Side-chain replacements in a minibinder modelled against CrdC

The target was the protein CrdC from Archangium gephyra.

Target sequence: MATGSRSITGMLLCRAGHQRVAFSAHEVATIESPGTFGGLAGSACQAFGAATGAERILVAASGEAVGVDALEIDSEPHTVLPAPTVLERVAGGSLRGFVQLRGGLWPLMSLVEFGRFLAPGAREAA

Starting binder sequence: LIAKVHVIRADGTEEDKVSDEIFELLMFIQNREDEAAAKGEEVRVFKDQIAPDTLPVTISIYEEN

All structures described here, and every gain, loss or lack of change in binding, were estimated by computation and were not measured.

Variant 1 carried Met27→Arg + Phe46→Tyr, and computed binding went up relative to the starting design. In the binder's helix, Met27 had rested against the target's Gln19 and Phe48. Arginine kept that packing with its long aliphatic stem and added a hydrogen bond to the Phe48 backbone. Binder strand position 46 had no lasting contact with CrdC as either residue. The new bond was a plausible source of the gain, although the replacements were not tested separately. This variant became the baseline, the best design so far, on which the next variant was built and against which it was judged.

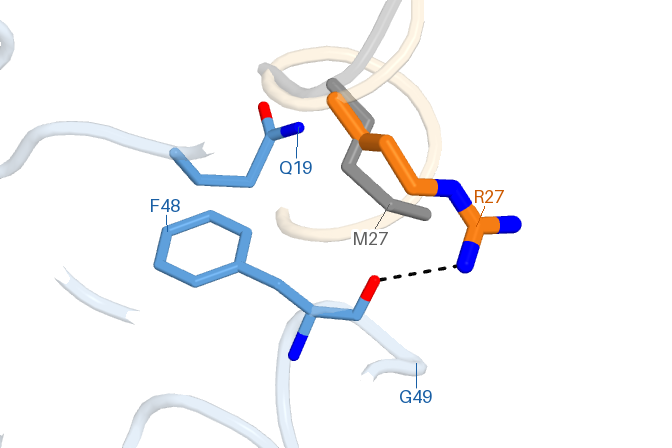
Met27→Arg beside Gln19, Phe48 and Gly49, with the old side chain in gray, the new one in orange and target residues in blue. Throughout, dashed lines are the polar contacts of just the one model drawn; the discussion ignores those that don't recur across predictions.

Variant 2, Glu63→Asp, was predicted to impair binding and was not kept. Both acids lay against the target's Val86 from the binder's last strand, but aspartate is shorter by a methylene group and may have offered that nonpolar residue less carbon surface. Elsewhere, binder Asp48 lost its hydrogen bond to the backbone of target Thr85, while binder Gln30 and Glu33 made new contacts.

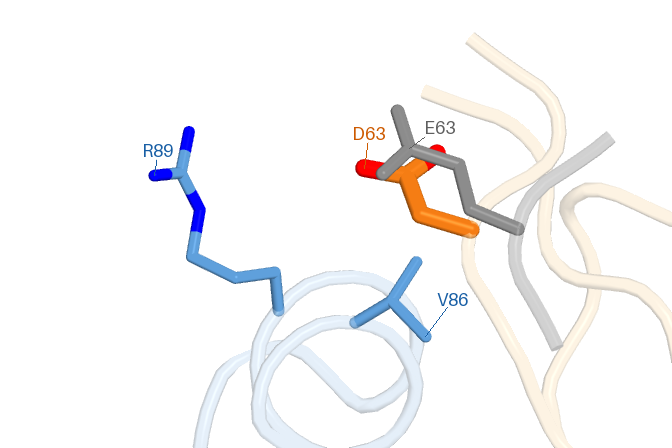
Glu63→Asp with target Val86 and Arg89.

With Leu25→Ala + Asn31→Pro in variant 3, the modelled interface deteriorated sharply. Both positions lay in the binder's helix. Leu25 had packed against the target's Leu87, which alanine scarcely reached, and proline gave up the hydrogen bond from Asn31 to the target's Gln19. Proline also lacks the backbone NH that a helix uses for its own hydrogen bonding. Either replacement could have caused the loss, and both were discarded.

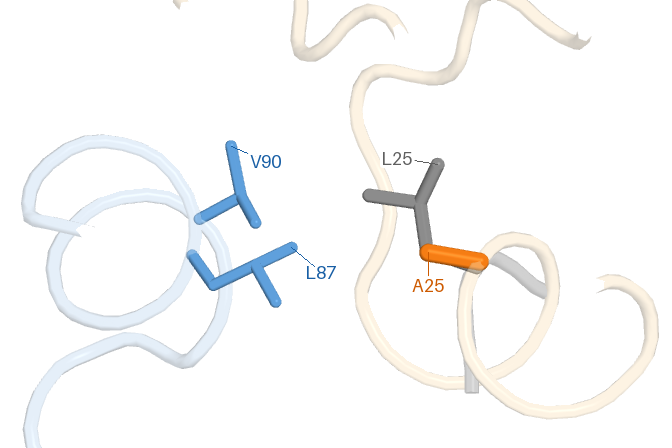
Leu25→Ala with target Leu87 and Val90.

Variant 4 introduced Asn31→Gln alone, for a predicted loss. The amide group was retained, yet the longer side chain only grazed the target's Gln19 and no longer hydrogen-bonded to it. Binder Arg27 also lost its packing against target Phe48, and binder Asp48 its bond to the Thr85 backbone. The site appeared to depend on the reach of the amide as well as its polarity, and Asn31 stayed.

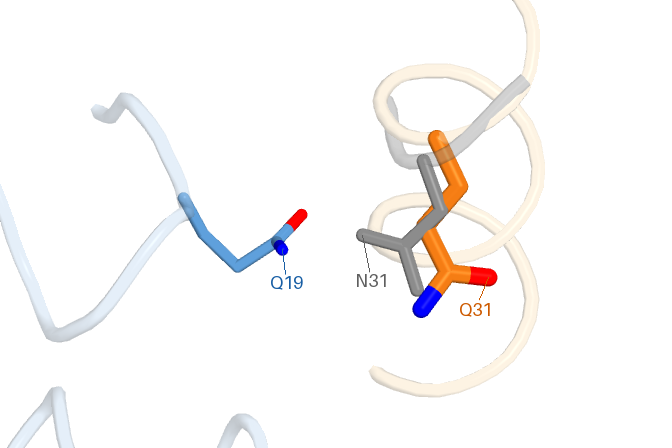
Asn31→Gln with target Gln19.

In variant 5, Leu26→His sent computed binding steeply down. From the binder's helix, Leu26 had occupied a hydrophobic patch formed by the target's Phe48, Phe98, Pro107 and Met109. Histidine kept most of these neighbours but lost Met109, and binder Arg27 stopped packing against Phe48. Burying polar ring nitrogens among nonpolar groups probably carried a cost that the largely preserved contacts did not reveal. Leucine was retained.

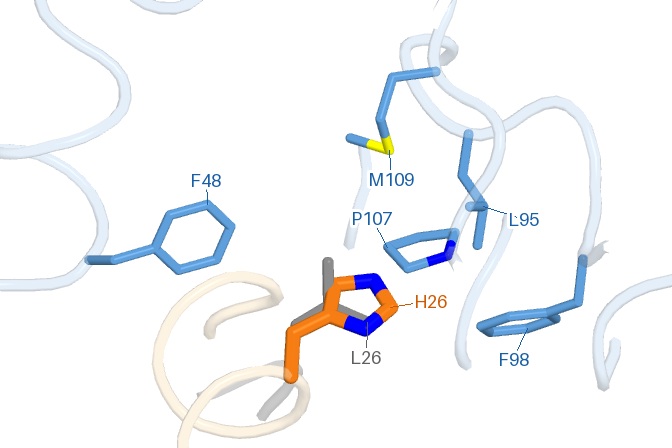
Leu26→His with target Phe48, Leu95, Phe98, Pro107 and Met109.

Variant 6, Glu33→Ala, was expected to enhance affinity. The helical glutamate had hydrogen-bonded to the backbone of the target's Leu105, whereas alanine only brushed Gly103 and Leu105. Packing changed around it: binder Ile22, Ile29 and Gln30 gained contact with target Val90, Phe98 and Pro107, respectively, while binder Arg27 and Asp48 lost packing against Phe48 and Pro84. Removing a partly buried charge may have let the helix settle more favourably, outweighing the lost bond. The variant became the baseline.

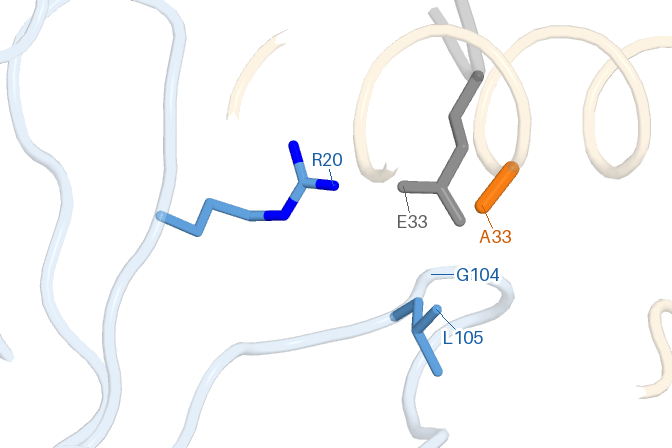
Glu33→Ala with target Arg20, Gly104 and Leu105.

Variant 7 combined Leu1→Phe + Asp48→Asn and was predicted to impair binding. At the binder's N terminus, leucine had touched the target's Val86, Arg89 and Val90, but the rigid phenyl ring met only Arg89. In a binder loop, Asp48 had hydrogen-bonded to the backbone of target Thr85, and neutral asparagine made no persistent contact. A carboxylate is the stronger hydrogen-bond acceptor, which may explain that difference. Since both sites lost interactions, neither could be singled out, and the baseline stood.

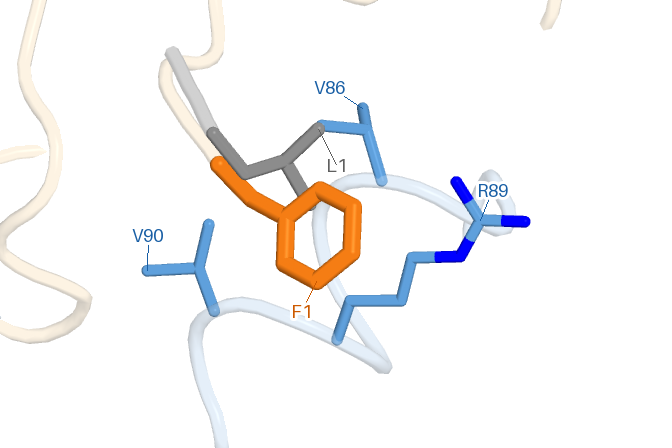
Leu1→Phe with target Val86, Arg89 and Val90.

For variant 8, Arg27→Phe + Ile61→Val, the modelled interface deteriorated. The phenylalanine side chain could not reproduce the bond from arginine to the target's Phe48 backbone. It lay against target His18 instead, while its own backbone bonded to Gln19. The neighbouring polar contacts rearranged, with binder Gln30 gaining a bond to Gln19 and Asn31 losing one. In the last strand, valine still met the target's Pro84 and Leu87, though with less nonpolar bulk than isoleucine. Neither replacement was carried forward.

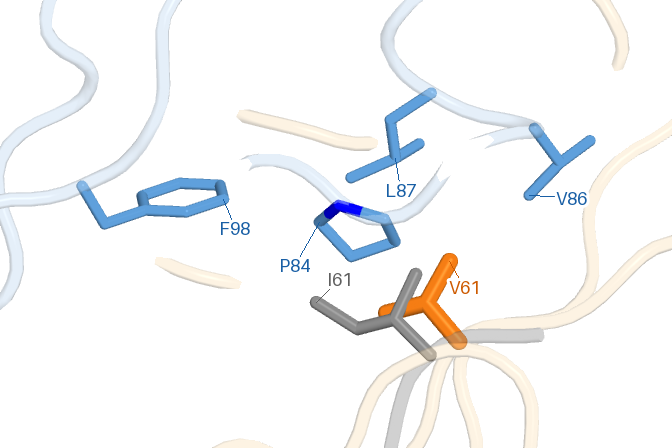
Ile61→Val with target Pro84, Val86, Leu87 and Phe98.

Variant 9, Glu21→Lys + Ile22→Leu, gave a predicted gain and became the baseline. Binder loop position 21 only skimmed the target's Val90 with either charge. At the start of the helix, Ile22 had contacted target Leu87, Val90, Ala91 and Phe117, of which leucine kept Ala91 and Phe117. Farther away, binder Asp48 gained packing against target Pro84 and Thr85. The local contacts did not explain the gain, although leucine suits a helix better than β-branched isoleucine and may have helped the binder to seat.

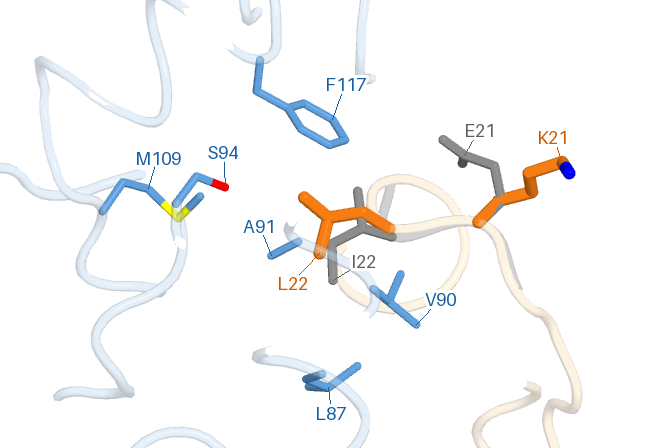
Ile22→Leu and Glu21→Lys with target Leu87, Val90, Ala91 and Phe117.

Computed binding for variant 10, Arg27→Ser + Ile50→Pro, went down. Serine was too short to keep the bond to the target's Phe48 backbone and made only glancing contact with Gln19 and Phe48. Binder loop position 50, which had touched target Pro84 and Phe98 in the starting design, had no stable contact in either the baseline or this variant. The visible loss was thus at position 27, though an effect of proline on the loop could not be excluded. The baseline was unchanged.

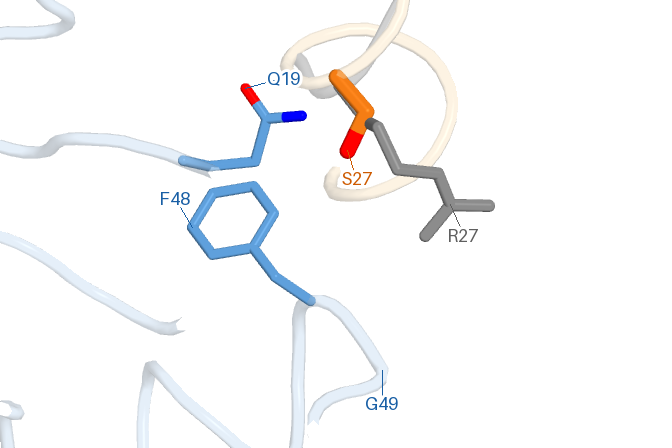
Arg27→Ser with target Gln19, Phe48 and Gly49.

Variant 11 contained only Lys47→Ala, which was expected to reduce affinity greatly. From the binder's third strand, the lysine had lain against the target's Pro82 and Pro84, and alanine reached only Pro84. The binder moved on the target. Its Leu1 and Leu25 gained contact with Val90, but Ile29 left Phe98, Gln30 stopped packing against Arg20, and the backbone bond from Val43 to target Gln100 disappeared. In this background the long lysine stem seemed to help hold the binder in position, and it was kept.

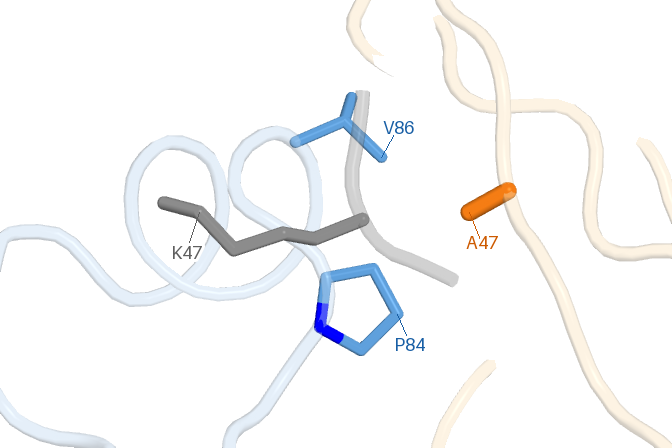
Lys47→Ala with target Pro84 and Val86, the earlier binder being superimposed on the new pose.

Variant 12 brought together Ala3→Glu + Lys21→Leu + Asp34→Lys + Val43→Leu, with a large predicted loss. No reliable binding arrangement was obtained, so only the former contacts could be interpreted. Helical Asp34 had formed a salt bridge with the target's Arg20, which lysine would be expected to repel. Glutamate put a charge where strand residue Ala3 had met the target's nonpolar Val86. Binder Val43 had bonded to target Gln100 through its backbone, and Lys21 had been peripheral. The loss could not be apportioned, and the whole set was dropped.

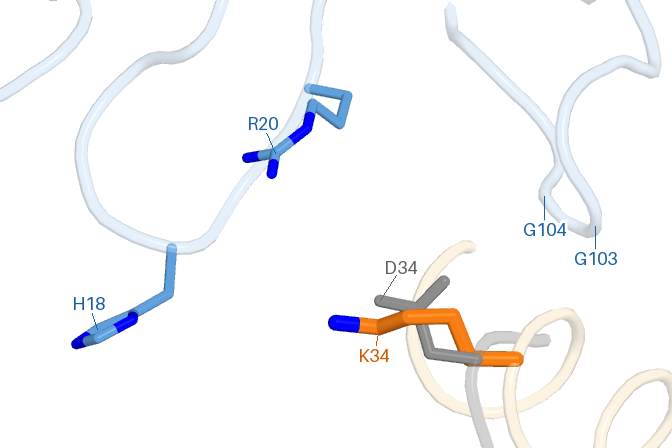
Asp34→Lys with target His18, Arg20, Gly103 and Gly104.

In variant 13, Lys21→Gln + Leu22→Ile was predicted to impair binding. Glutamine, like lysine, hardly reached the target's Val90. Isoleucine regained Val90 while keeping Ala91 and Phe117, but binder Asp48 lost its packing against target Pro84 and Thr85. This mirrored variant 9 and was consistent with a preference for leucine despite its narrower footprint. Position 21 had changed both times, however, so lysine might have contributed. Lys21 and Leu22 remained.

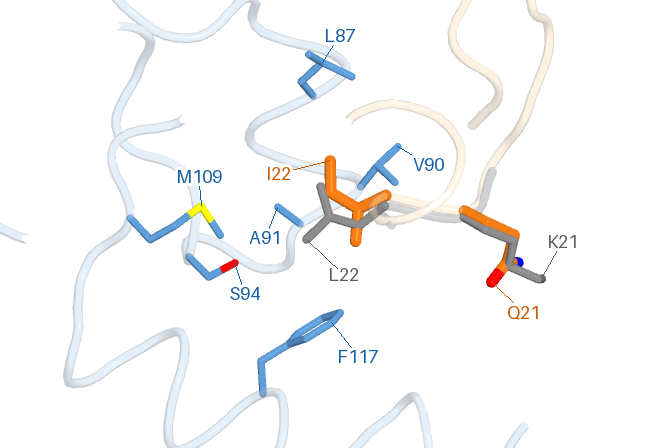
Leu22→Ile and Lys21→Gln with target Leu87, Val90, Ala91 and Phe117.

With Arg27→Ser + Ala51→Pro in variant 14, the modelled interface deteriorated. Serine touched the target's Gln19 but lacked the bond to the Phe48 backbone. Binder loop position 51 stayed clear of CrdC, yet nearby Asp48 lost its hydrogen bonds to target Thr85 and its packing against Pro84. Proline may have reshaped the loop that presented Asp48. The pair was not adopted.

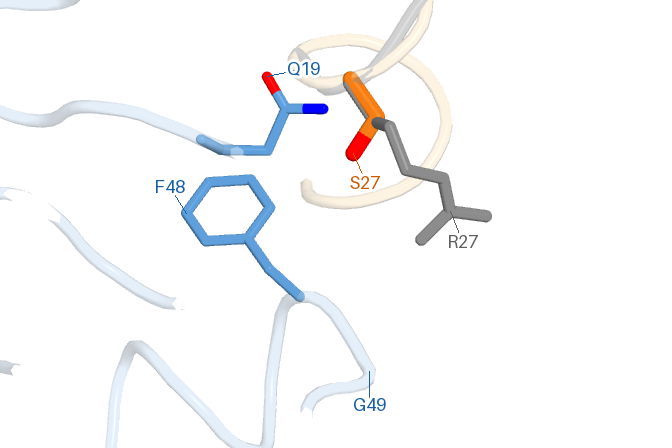
Arg27→Ser with target Gln19, Phe48 and Gly49.

Variant 15 paired Arg27→Ser + Lys47→Ala, and computed binding went down markedly. Ser27 again met the target's Gln19 without bonding to Phe48. Ala47 contacted target Pro84 and Leu87 but gave up Pro82, and binder Gln30 lost its packing against Arg20, as in variant 11. Shortening both side chains apparently removed support at separate parts of the interface, and the baseline was retained.

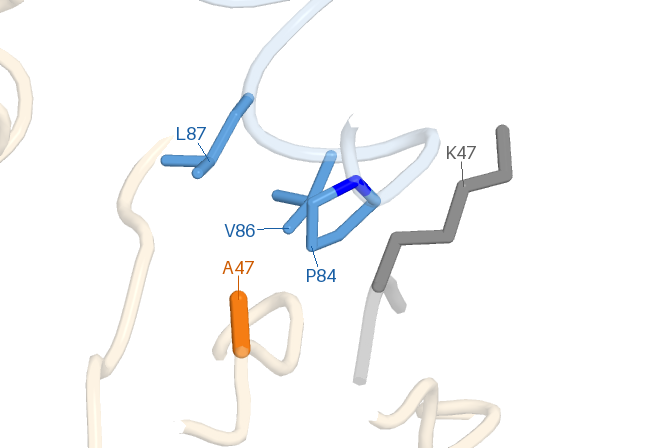
Lys47→Ala with target Pro84, Val86 and Leu87, the earlier binder being overlaid on the new pose.

Variant 16, Ala3→Val + Ile61→Glu, was expected to reduce affinity substantially. Valine preserved the first strand's contact with the target's Val86. Glutamate abandoned the packing of Ile61 against target Pro84 and Leu87, touching Val86 and forming a salt bridge with Arg89 instead. Binder Ile29 and Val45 lost target Phe98 and Leu81, and Asp48 lost its bond to the Thr85 backbone. A surface salt bridge was probably poor compensation for hydrophobic packing, though the valine may also have played a part. Neither replacement was kept.

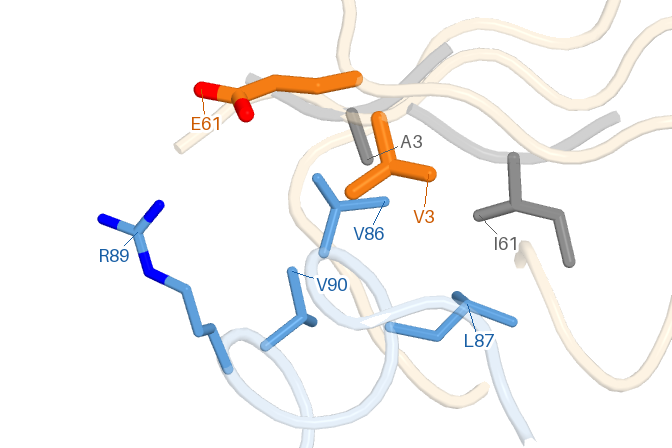
Ile61→Glu and Ala3→Val with target Val86, Leu87, Arg89 and Val90.

Variant 17 carried Arg27→Ser + Lys47→Ala + Ile50→Pro + Thr54→Pro and was predicted to improve binding, so it became the baseline. The contacts did not explain this result. Ser27 touched only the target's Gln19, Ala47 only its Pro84, and neither loop proline engaged CrdC. Every replacement except Thr54→Pro had appeared in an unfavourable variant, but Ala47 and Pro50 had not been combined, so Pro54 alone could not be credited. Prolines restrict backbone motion, and together they may have held the loop in a shape that made the long side chains at 27 and 47 dispensable.

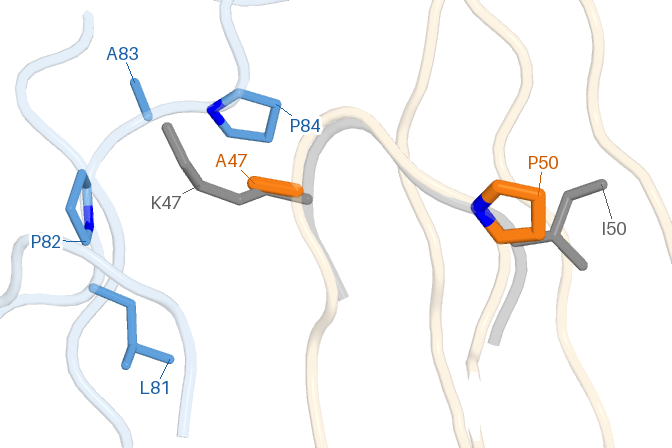
Lys47→Ala and Ile50→Pro with target Leu81, Pro82, Ala83 and Pro84.

For variant 18, Val18→Ile + Ser27→Met + Ala47→Pro + Asp53→Lys, the predicted loss was large. Methionine restored packing against the target's Phe48 alongside Gln19, and Pro47 still touched target Pro84. Binder strand position 18 and loop position 53 remained away from CrdC. With no contact lost, the cause was unclear. Proline might have distorted the third strand, or the other replacements might have altered the binder's fold. None was carried forward.

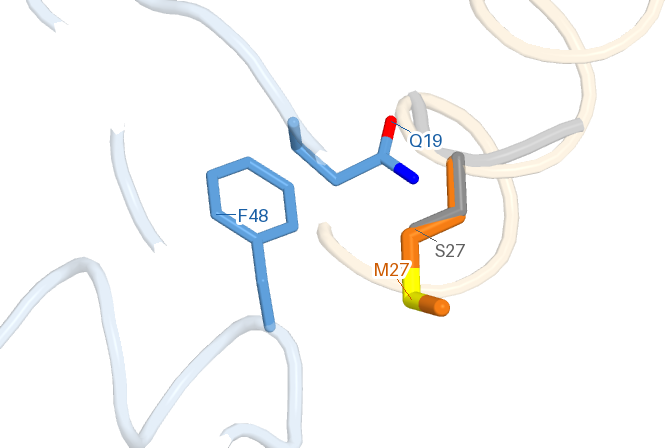
Ser27→Met with target Gln19 and Phe48.

With Ala3→Trp + Leu22→Met + Asp34→Trp + Asp48→Leu in variant 19, the modelled interface deteriorated severely, and the binder could not be placed with confidence. The replacements removed the carboxylate of Asp34 that had paired with the target's Arg20 and that of Asp48 beside the target's Thr85. They also put a bulky ring where Ala3 had met target Val86, and a more flexible chain where Leu22 had met Ala91 and Phe117. Lost polar anchors and crowding were both plausible causes, and the variant was set aside.

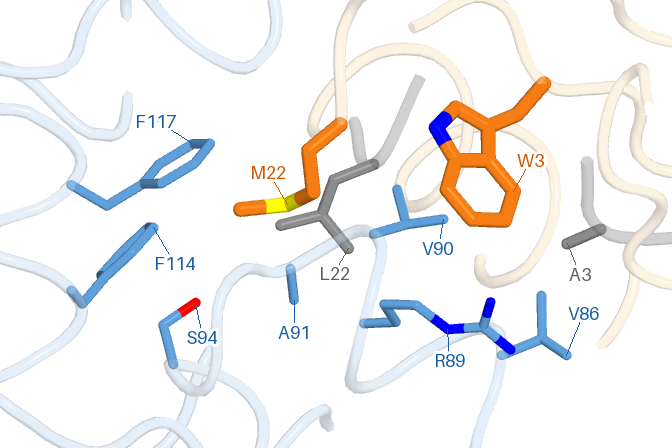
Leu22→Met and Ala3→Trp with target Val86, Arg89, Val90, Ala91 and Phe117.

Variant 17 was the best design overall, with a confidently modelled interface and a large predicted gain over the start. It differed from the starting binder by Glu21→Lys + Ile22→Leu + Met27→Ser + Glu33→Ala + Phe46→Tyr + Lys47→Ala + Ile50→Pro + Thr54→Pro.

Final binder sequence: LIAKVHVIRADGTEEDKVSDKLFELLSFIQNRADEAAAKGEEVRVYADQPAPDPLPVTISIYEEN

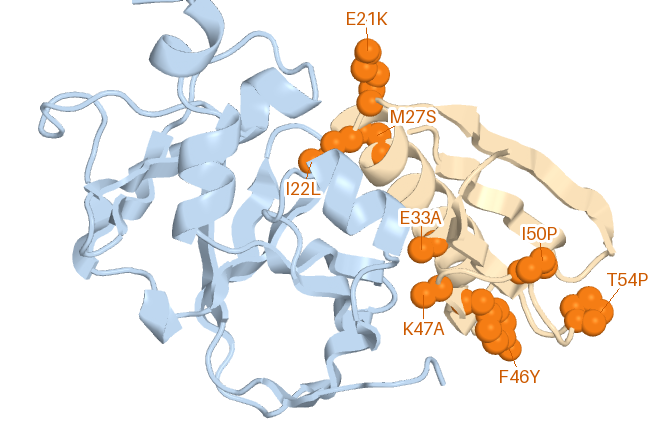
The final complex, with the target in pale blue, the binder in pale orange and side chains that differ from the start as orange spheres.

Taken together, the predictions favoured a nonpolar helical face against the hydrophobic surface of CrdC. Binder Leu26 lay against target Phe48, Phe98 and Pro107, flanked by Leu22 on Ala91 and Phe117, Leu25 on Leu87 and Ile29 on Phe98. Binder Phe23, which was never replaced, covered target Ala47, Phe48, Phe114, Phe117 and Leu118. The target's Pro84, Val86 and Leu87 were best served by aliphatic packing from binder Leu1, Ala3 and Ile61, with glutamate preferred to aspartate at position 63.

Around this core, the models favoured polar groups of suitable length and charge: binder Gln30 at the backbone of target Arg20, Asn31 at Gln19, Asp34 at the Arg20 side chain and Asp48 at Thr85. The evidence for the two aspartates came only from combined replacements. The binder's third strand added a backbone bond from Val43 to target Gln100 and packing from Val45 against Leu81 and Leu105. Alanine was preferred to glutamate at binder position 33, whereas small residues at 27 and 47 were favoured only in the company of Pro50 and Pro54. The predictions argued against a polar residue at binder position 26 and a longer amide at 31 and, less directly, against proline within the helix, a charge at 61, bulk or charge at 3, and removal of the acids at 34 and 48.